The target was a Knr4/Smi1-like domain-containing protein from Pseudomonadota.

Target sequence: MINIPDYWLDFISKNNLSNKSFEIPDDFDLSGLGADFKVFARSEIDDETSNYYPGINVVKSGYIAVACCLCGSGDPYFINVNDGENGKLYRVYHDDNSIDIVVNNYKDILKFAEPEN

Starting nanobody binder, numbered sequentially along the chain: EVQVVESGGGLVQPGGSLRLSCAASGFTFSSGIKLIAWYRQAPGNQHERVAIIGRSGKEIYRDSVKGRFTISRDNAKNTGYLQMNSLKSEDTAVYYCATPKRGYSHNYYDDYYWGQGTQVTVSS

Structure prediction before any mutation:
């Protein structure tokens, strides 16, 4: 069982983000691939971080999976507990565990929330 | 329905070049194609991602092909390309073009539209 930071849980609860989809425009996505994702509910964070790659490989470095990719090959999105509140949103590539920054403050995703379907 | 068709495979000597094409068509959704990926599979091995190109042109390569392969795309035609130079016997594989579906699973085969593949054989 991983320890999910209270600031992330508060962020998703306060803004009702569980299971919401986001599309960050290419100009704002620092990784450059286009970031299209759905934010995990709490139980999914623990499962994805602990039971699936790349979460298994990167959790010891402080990465916690917080969103699933909707436009890629299962390269989920992560925060890092060492960044603390207002830290970066990352994507971690499942095939080599390399890491790109998507946005410098994960709260900026609120600018890009898509309507629920 | 989105269809993906690869072409350009063949037999080439070590040090040679090939250019693969990936034509995507038939999409009926407004989001368009976010990225184009090339995978390859040699007999008895799992698929491995060779290169990926995002809509904005960001390119990511497997280390073993960096400097030899160049991925590109033509967004107006929904077509991707993989220029393969300085080919080695270890590059022998079936090459697959892939583009993502909307959705998520833990099985990347389910998360992509796949072509049928094109054989690349590097042999002296």
């Amino acid at each position: 069982m991983i320890n999910i930071p209270d600031y992330w849980l508060d962020f998703i609860s306060k803004n009702n983000l569980s299971n919401k989809s986001f599309e960050i425009p290419d100009d704002f996505d620092l990784s450059g691939l286009g970031a299209d994702f759905k934010v995990f509910a709490r139980s999914e964070i623990d499962d994805e971080t602990s039971n699936y790659y790349p979460g298994i490989n990167v959790v010891k470095s402080g990465y916690i999976a917080v969103a699933c990719c909707l436009c890629g090959s299962g390269d989920p999105y992560f925060i890092n507990v060492n960044d603390g509140e207002n830290g970066k949103l990352y994507r971690v590539y499942h095939d080599d565990n390399s890491i790109d920054i998507v946005v410098n403050n994960y709260k900026d995703i609120l600018k890009f929330a898509e309507p629920e379907n | 329905e989105v269809q993906v068709v690869e072409s350009g495979g063949g037999l080439v000597q070590p040090g040679g070049s090939l250019r693969l094409s990936c034509a995507a068509s038939g999409f009926t959704f407004s989001s368009g194609i976010k990225l184009i990926a090339w995978y390859r599979q040699a007999p008895g091995n799992q698929h491995e991602r060779v290169a990926i190109i995002g809509r904005s042109g960001k390119e990511i390569y497997r280390d073993s092909v960096k400097g030899r392969f160049t991925i590109s795309r033509d967004n107006a035609k929904n077509t991707g390309y993989l220029q393969m130079n300085s080919l080695k016997s270890e590059d022998t594989a079936v090459y697959y073009c892939a583009t993502p579906k909307r959705g998520y699973s833990h099985n990347y085969y389910d998360d992509y539209y796949w072509g049928q593949g094109t054989q690349v054989t590097v042999s002296s």

All structures and changes in binding described here were predicted by computer, and none was measured in the laboratory.

## Trial 1: Position 55

The first swap put lysine in place of the binder's Arg55, a CDR2 residue that formed salt bridges with the target's Glu23 and Asp26. Predicted affinity hardly changed, so the starting design remained the parent, the best design so far. Lysine only grazed target Asp26 and Leu33, suggesting that arginine's particular salt bridges were dispensable.

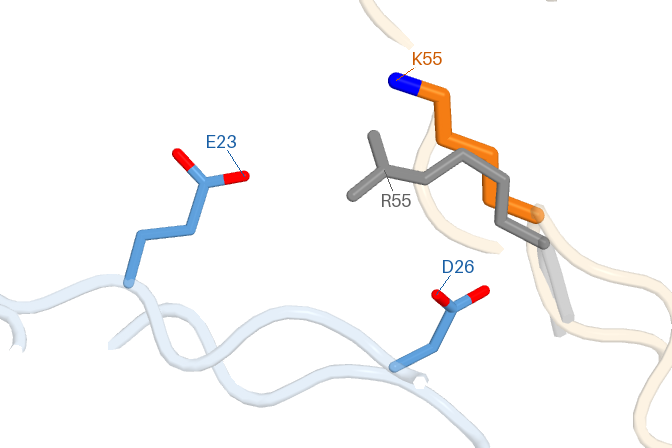
Lysine (orange) in place of binder Arg55 (gray), with target Glu23 and Asp26 (blue). Only one of the repeated predictions is pictured each time, with dashes for its possible hydrogen bonds; a bond that most other predictions lack is treated as absent in the text.

## Trial 2: Position 104

Phenylalanine was tried in place of Tyr104 in CDR3, which hydrogen-bonded to target Glu48 and rested against Cys68. Predicted affinity decreased, and the swap was dropped. The ring still met target Cys68 and also reached Phe40, but it lacked the hydroxyl needed to bond with Glu48, the likely source of the loss.

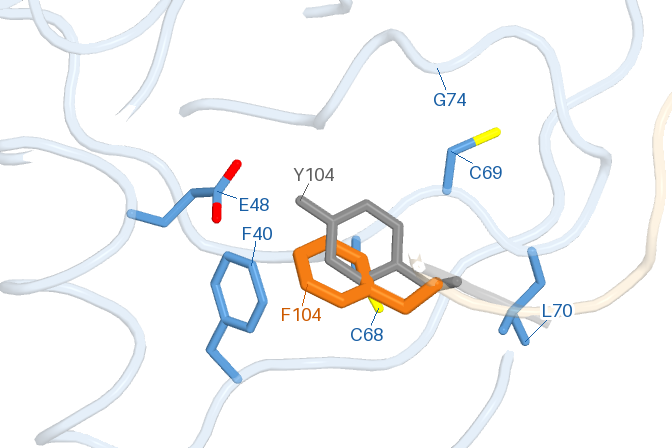
Phenylalanine in place of binder Tyr104, with target residues including Phe40, Glu48 and Cys68.

## Trial 3: Position 35

In CDR1, methionine went in place of Leu35, which lightly touched target Cys71 and Gly72. With predicted affinity about level, the parent stayed. Methionine lay against target Ser73, a contact that apparently offered little advantage.

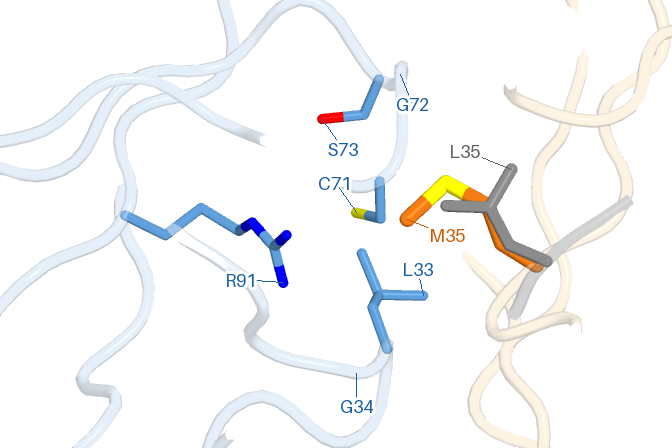
Methionine in place of binder Leu35, with target residues including Cys71, Gly72 and Ser73.

## Trial 4: Position 112

Asparagine was put in place of Tyr112, a CDR3 residue that covered target Gly72 and Ser73 and hydrogen-bonded to the latter's backbone. Predicted affinity increased, making this variant the parent. Asparagine sat against target Gly72 and bonded to its backbone, while binder Leu35 gained packing with target Leu33 and Cys71. The smaller polar side chain may have let the binder settle more closely around these loops.

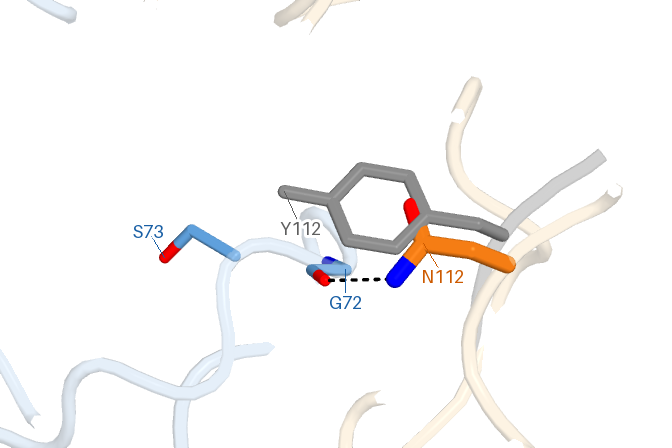
Asparagine in place of binder Tyr112, beside target Gly72 and Ser73.

## Trial 5: Positions 58 and 106

This trial combined histidine in place of Lys58 in CDR2 with isoleucine in place of His106 in CDR3. The lysine had bonded to the backbone of target Ser31 and touched Gly32 and Leu33; the histidine had bonded to target Glu48 and touched Tyr52. Predicted affinity decreased sharply, and both swaps were discarded. The variant could not be placed reliably on the target. Lost hydrogen bonds are a plausible cause, but neither swap could be blamed alone.

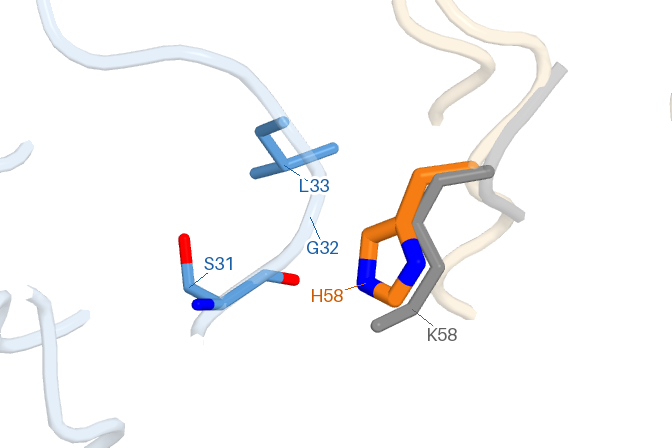
Histidine in place of binder Lys58, overlaid on the parent's pose, with target Ser31, Gly32 and Leu33.

## Trial 6: Position 111

Next came tryptophan in place of Asp111, a CDR3 residue in only faint contact with target Gly72. The result was an increase in predicted affinity, and the swap was carried forward. Tryptophan spread across target Gly72, Ser73, Gly74 and His94. Glycines leave a loop's backbone exposed, which probably suited the broad, flat indole ring.

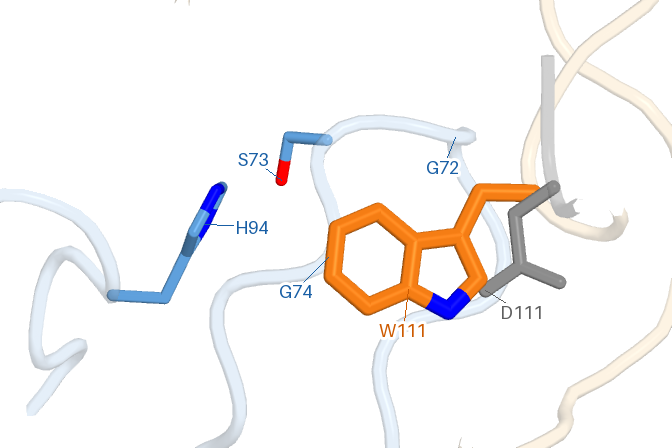
Tryptophan in place of binder Asp111, with target Gly72, Ser73, Gly74 and His94.

## Trial 7: Position 100

Leucine went in place of Pro100, which sat in CDR3 against target Cys71 and Gly72. A large decrease in predicted affinity left the parent standing. No trustworthy bound arrangement emerged, so there were no new contacts to interpret. Proline restricts the backbone and may have held CDR3 in shape, or leucine may have been too bulky.

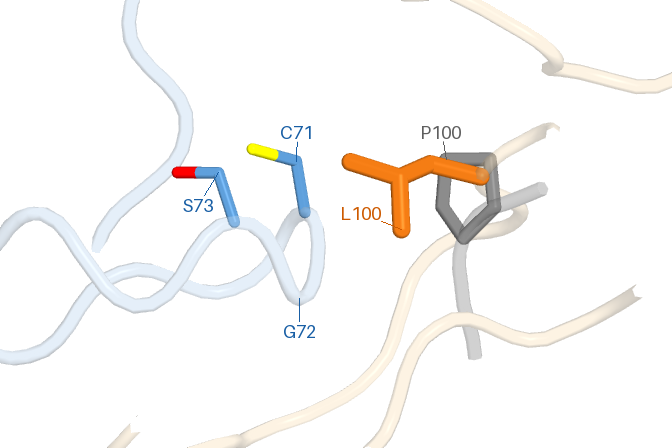
Leucine in place of binder Pro100, with target Cys71, Gly72 and Ser73.

## Trial 8: Position 111

Isoleucine was tested in place of the binder's Trp111, whose ring spanned target Gly72 through Gly74 and His94. Predicted affinity decreased, so tryptophan stayed. Isoleucine reached only target Gly72, and binder Asn112 lost its packing there. Binder Tyr108 picked up target His94, but apparently could not make up for the reduced coverage.

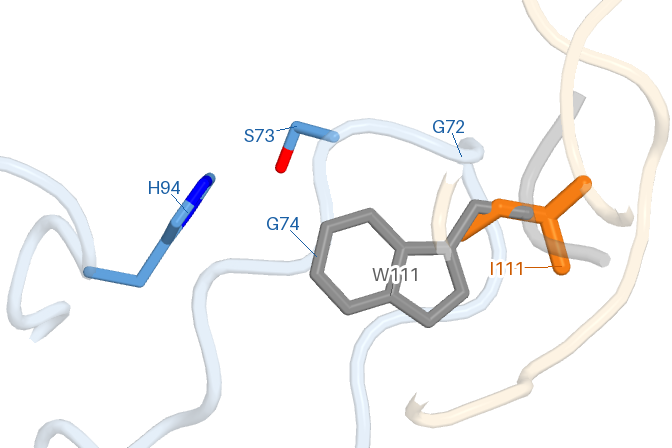
Isoleucine in place of binder Trp111, with target Gly72, Ser73, Gly74 and His94.

## Trial 9: Position 60

In CDR2, leucine went in place of Ile60, which nestled against target Leu33 and Tyr93. Predicted affinity was essentially unchanged, and the parent was retained. Leucine kept both contacts, suggesting that this hydrophobic patch tolerated either branching pattern.

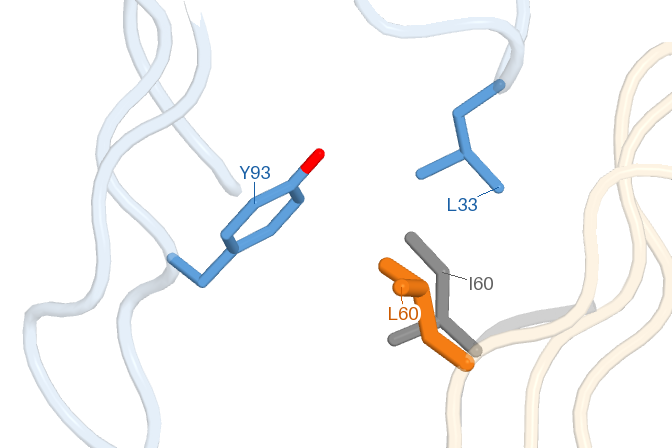
Leucine in place of binder Ile60, beside target Leu33 and Tyr93.

## Trial 10: Positions 56 and 111

Lysine in place of Ser56 in CDR2 was paired with arginine in place of Trp111. The serine had hydrogen-bonded to target Asp26, and the tryptophan had covered the target's Gly72 loop and His94. Predicted affinity decreased steeply, and neither swap was kept.

Lysine lay against target Asp26 without the hydrogen bond, and arginine packed only against Gly74, although binder Gly103 gained a backbone hydrogen bond with target Leu70. Losing the ring probably contributed, as in trial 8, but the two swaps' shares were not separated.

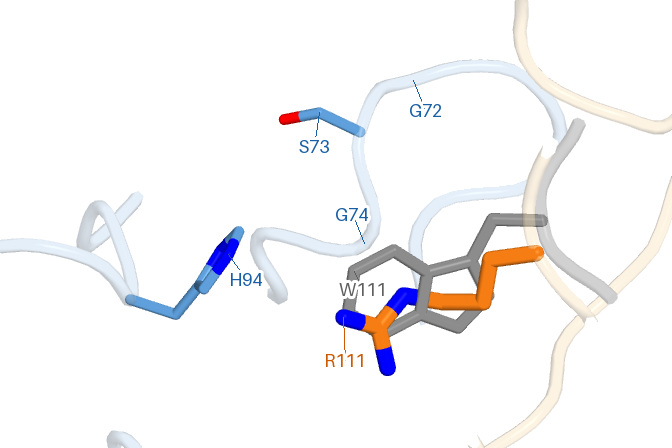
Arginine in place of binder Trp111, with target Gly72, Ser73, Gly74 and His94.

## Trial 11: Positions 106 and 111

CDR3 received arginine in place of His106 and asparagine in place of Trp111. The histidine had hydrogen-bonded to target Glu48 and Tyr52, while the tryptophan had lain over the target's Gly72 loop and His94. Together the swaps decreased predicted affinity and were set aside. Arginine formed salt bridges with target Asp47 and Glu48 and still touched Tyr52, but asparagine merely brushed Gly72. The lost ring contacts may have outweighed any benefit from charge pairing.

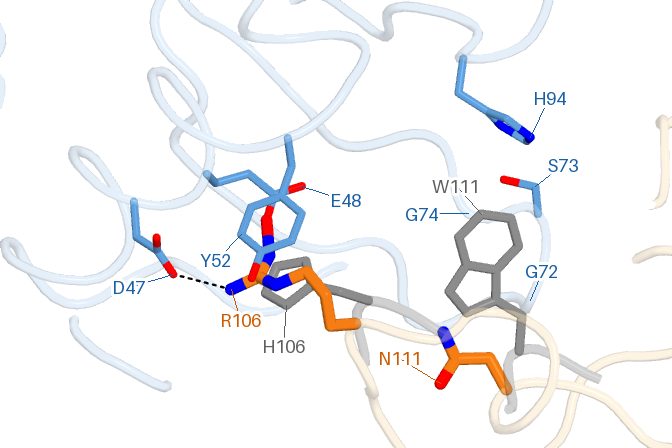
Arginine and asparagine in place of binder His106 and Trp111, respectively, with target residues including Asp47, Glu48, Tyr52 and Gly72.

## Trial 12: Position 111

Leucine was then tried in place of binder Trp111, the partner of target Gly72, Ser73, Gly74 and His94. Predicted affinity decreased, and the parent was kept. Like isoleucine, leucine met only target Gly72. Binder Ser56 and Gly103 gained contacts, while Leu35 and Asn112 lost some. Hydrophobicity alone therefore seemed insufficient here; the ring's breadth probably mattered.

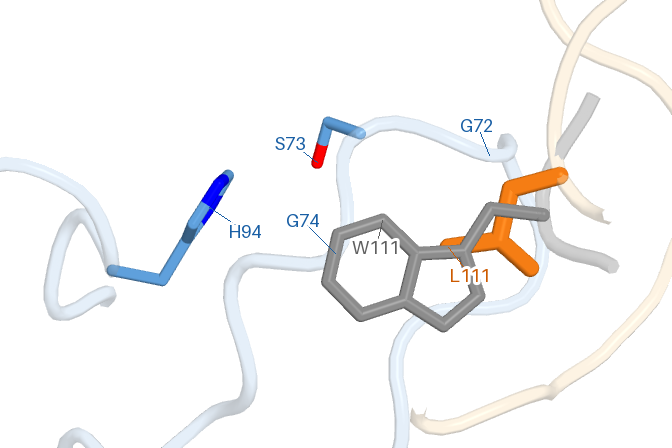
Leucine in place of binder Trp111, with target Gly72, Ser73, Gly74 and His94.

## Trial 13: Position 35

Lysine went in place of binder Leu35, which by now rested on target Cys71 and Ser73. The decrease in predicted affinity was large, and leucine stayed. Lysine touched target Leu33 and Cys71 but brought its positive charge close to target Arg91. Arg49 in the binder's framework also lost its hydrogen bond to the backbone of target Ser73. Charge repulsion would help explain why lysine was costly where neutral methionine had been tolerated.

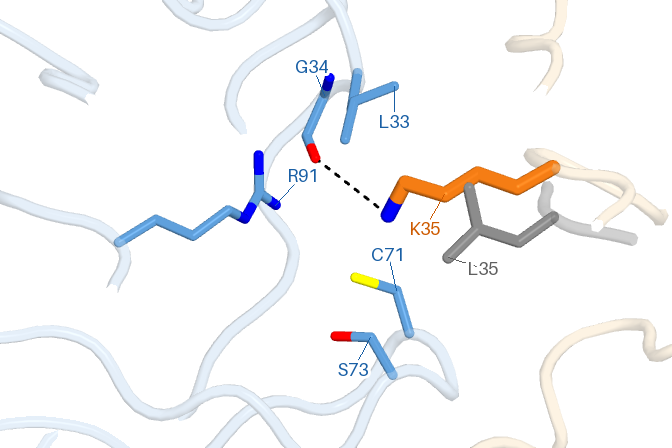
Lysine in place of binder Leu35, with target residues including Leu33, Cys71 and Arg91.

## Trial 14: Positions 56 and 103

Glycine in place of Ser56 in CDR2 accompanied arginine in place of Gly103 in CDR3. The serine had bonded to target Asp26, and Gly103 had skimmed target Cys69 and Leu70. Predicted affinity increased, and both swaps entered the parent.

Gly56 made no consistent target contact, and Arg103 touched the same pair just as lightly. Elsewhere, binder Tyr39 gained a hydrogen bond to the backbone of target Gly72 and binder His106 packed against target Glu48, while binder Leu35 and Pro100 lost some packing. The swapped residues' contacts did not explain the gain, and neither swap could be credited alone.

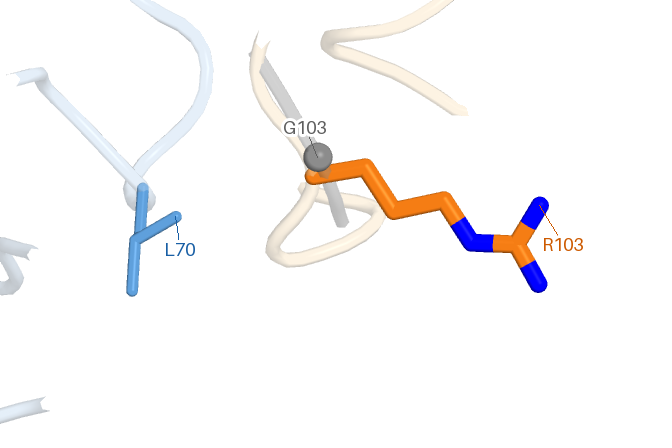
Arginine in place of binder Gly103, near target Leu70.

## Trial 15: Position 103

Leucine was put in place of binder Arg103, which only grazed target Cys69 and Leu70. Predicted affinity held about steady, so arginine remained. Leucine made similarly faint contact, while binder Arg49 and Gly56 gained contacts and Lys34 and Arg55 lost some. A positive charge at position 103 appeared unnecessary.

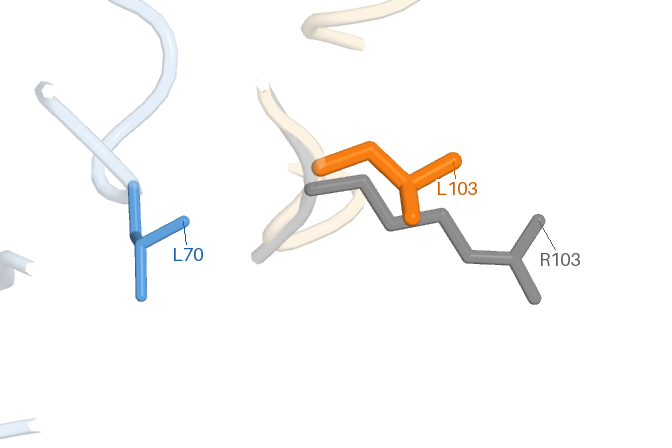
Leucine in place of binder Arg103, near target Leu70.

## Trial 16: Position 56

Lysine went in place of binder Gly56, which had no lasting contact with the target. There was no appreciable change in predicted affinity, and glycine was kept. Lysine lay against target Asp26 and formed a salt bridge with Asp27. The cost of ordering and desolvating a long, charged side chain may have offset these contacts.

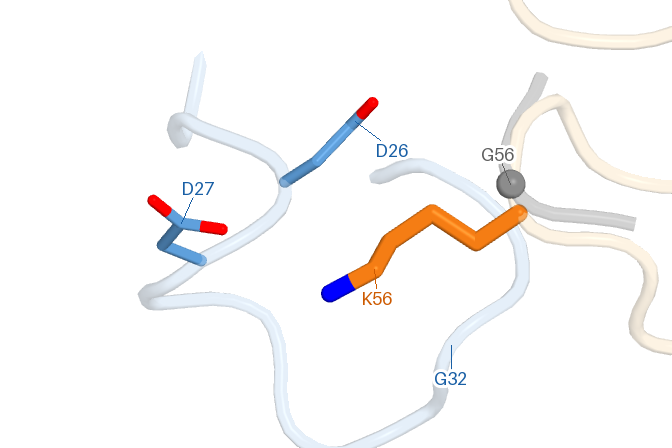
Lysine in place of binder Gly56, with target Asp26, Asp27 and Gly32.

## What the predictions favor

The best design came from trial 14. It carried glycine in place of Ser56, arginine in place of Gly103, tryptophan in place of Asp111 and asparagine in place of Tyr112. Its predicted affinity had increased greatly over the start, though the modelled interface was only moderately certain.

Final sequence: EVQVVESGGGLVQPGGSLRLSCAASGFTFSSGIKLIAWYRQAPGNQHERVAIIGRGGKEIYRDSVKGRFTISRDNAKNTGYLQMNSLKSEDTAVYYCATPKRRYSHNYYDWNYWGQGTQVTVSS

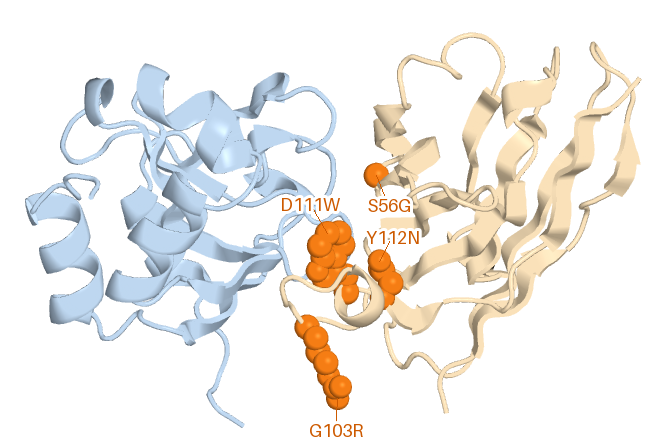
The final complex, with the target pale blue, the binder pale orange and side chains differing from the start as orange spheres.

The predictions favor a close fit around the target's loop from Cys71 to Gly74. On the binder, that means a broad tryptophan ring at 111, a compact hydrogen-bonding side chain at 112, proline at 100 and an uncharged, hydrophobic residue at 35. They also favor tyrosine at 104, with its hydroxyl directed to target Glu48. Position 60 accepts isoleucine or leucine, and 55, 56 and 103 show some latitude.

Binder Lys34, Arg49, Lys58 and Arg102 paired with acidic target residues, and His106 bonded to target Glu48, but none was swapped alone, so their individual value remains uncertain. The predictions argue against aliphatic or polar replacements for Trp111, leucine at 100, changing Lys58 and His106 together to histidine and isoleucine, and a positive charge at 35 beside target Arg91.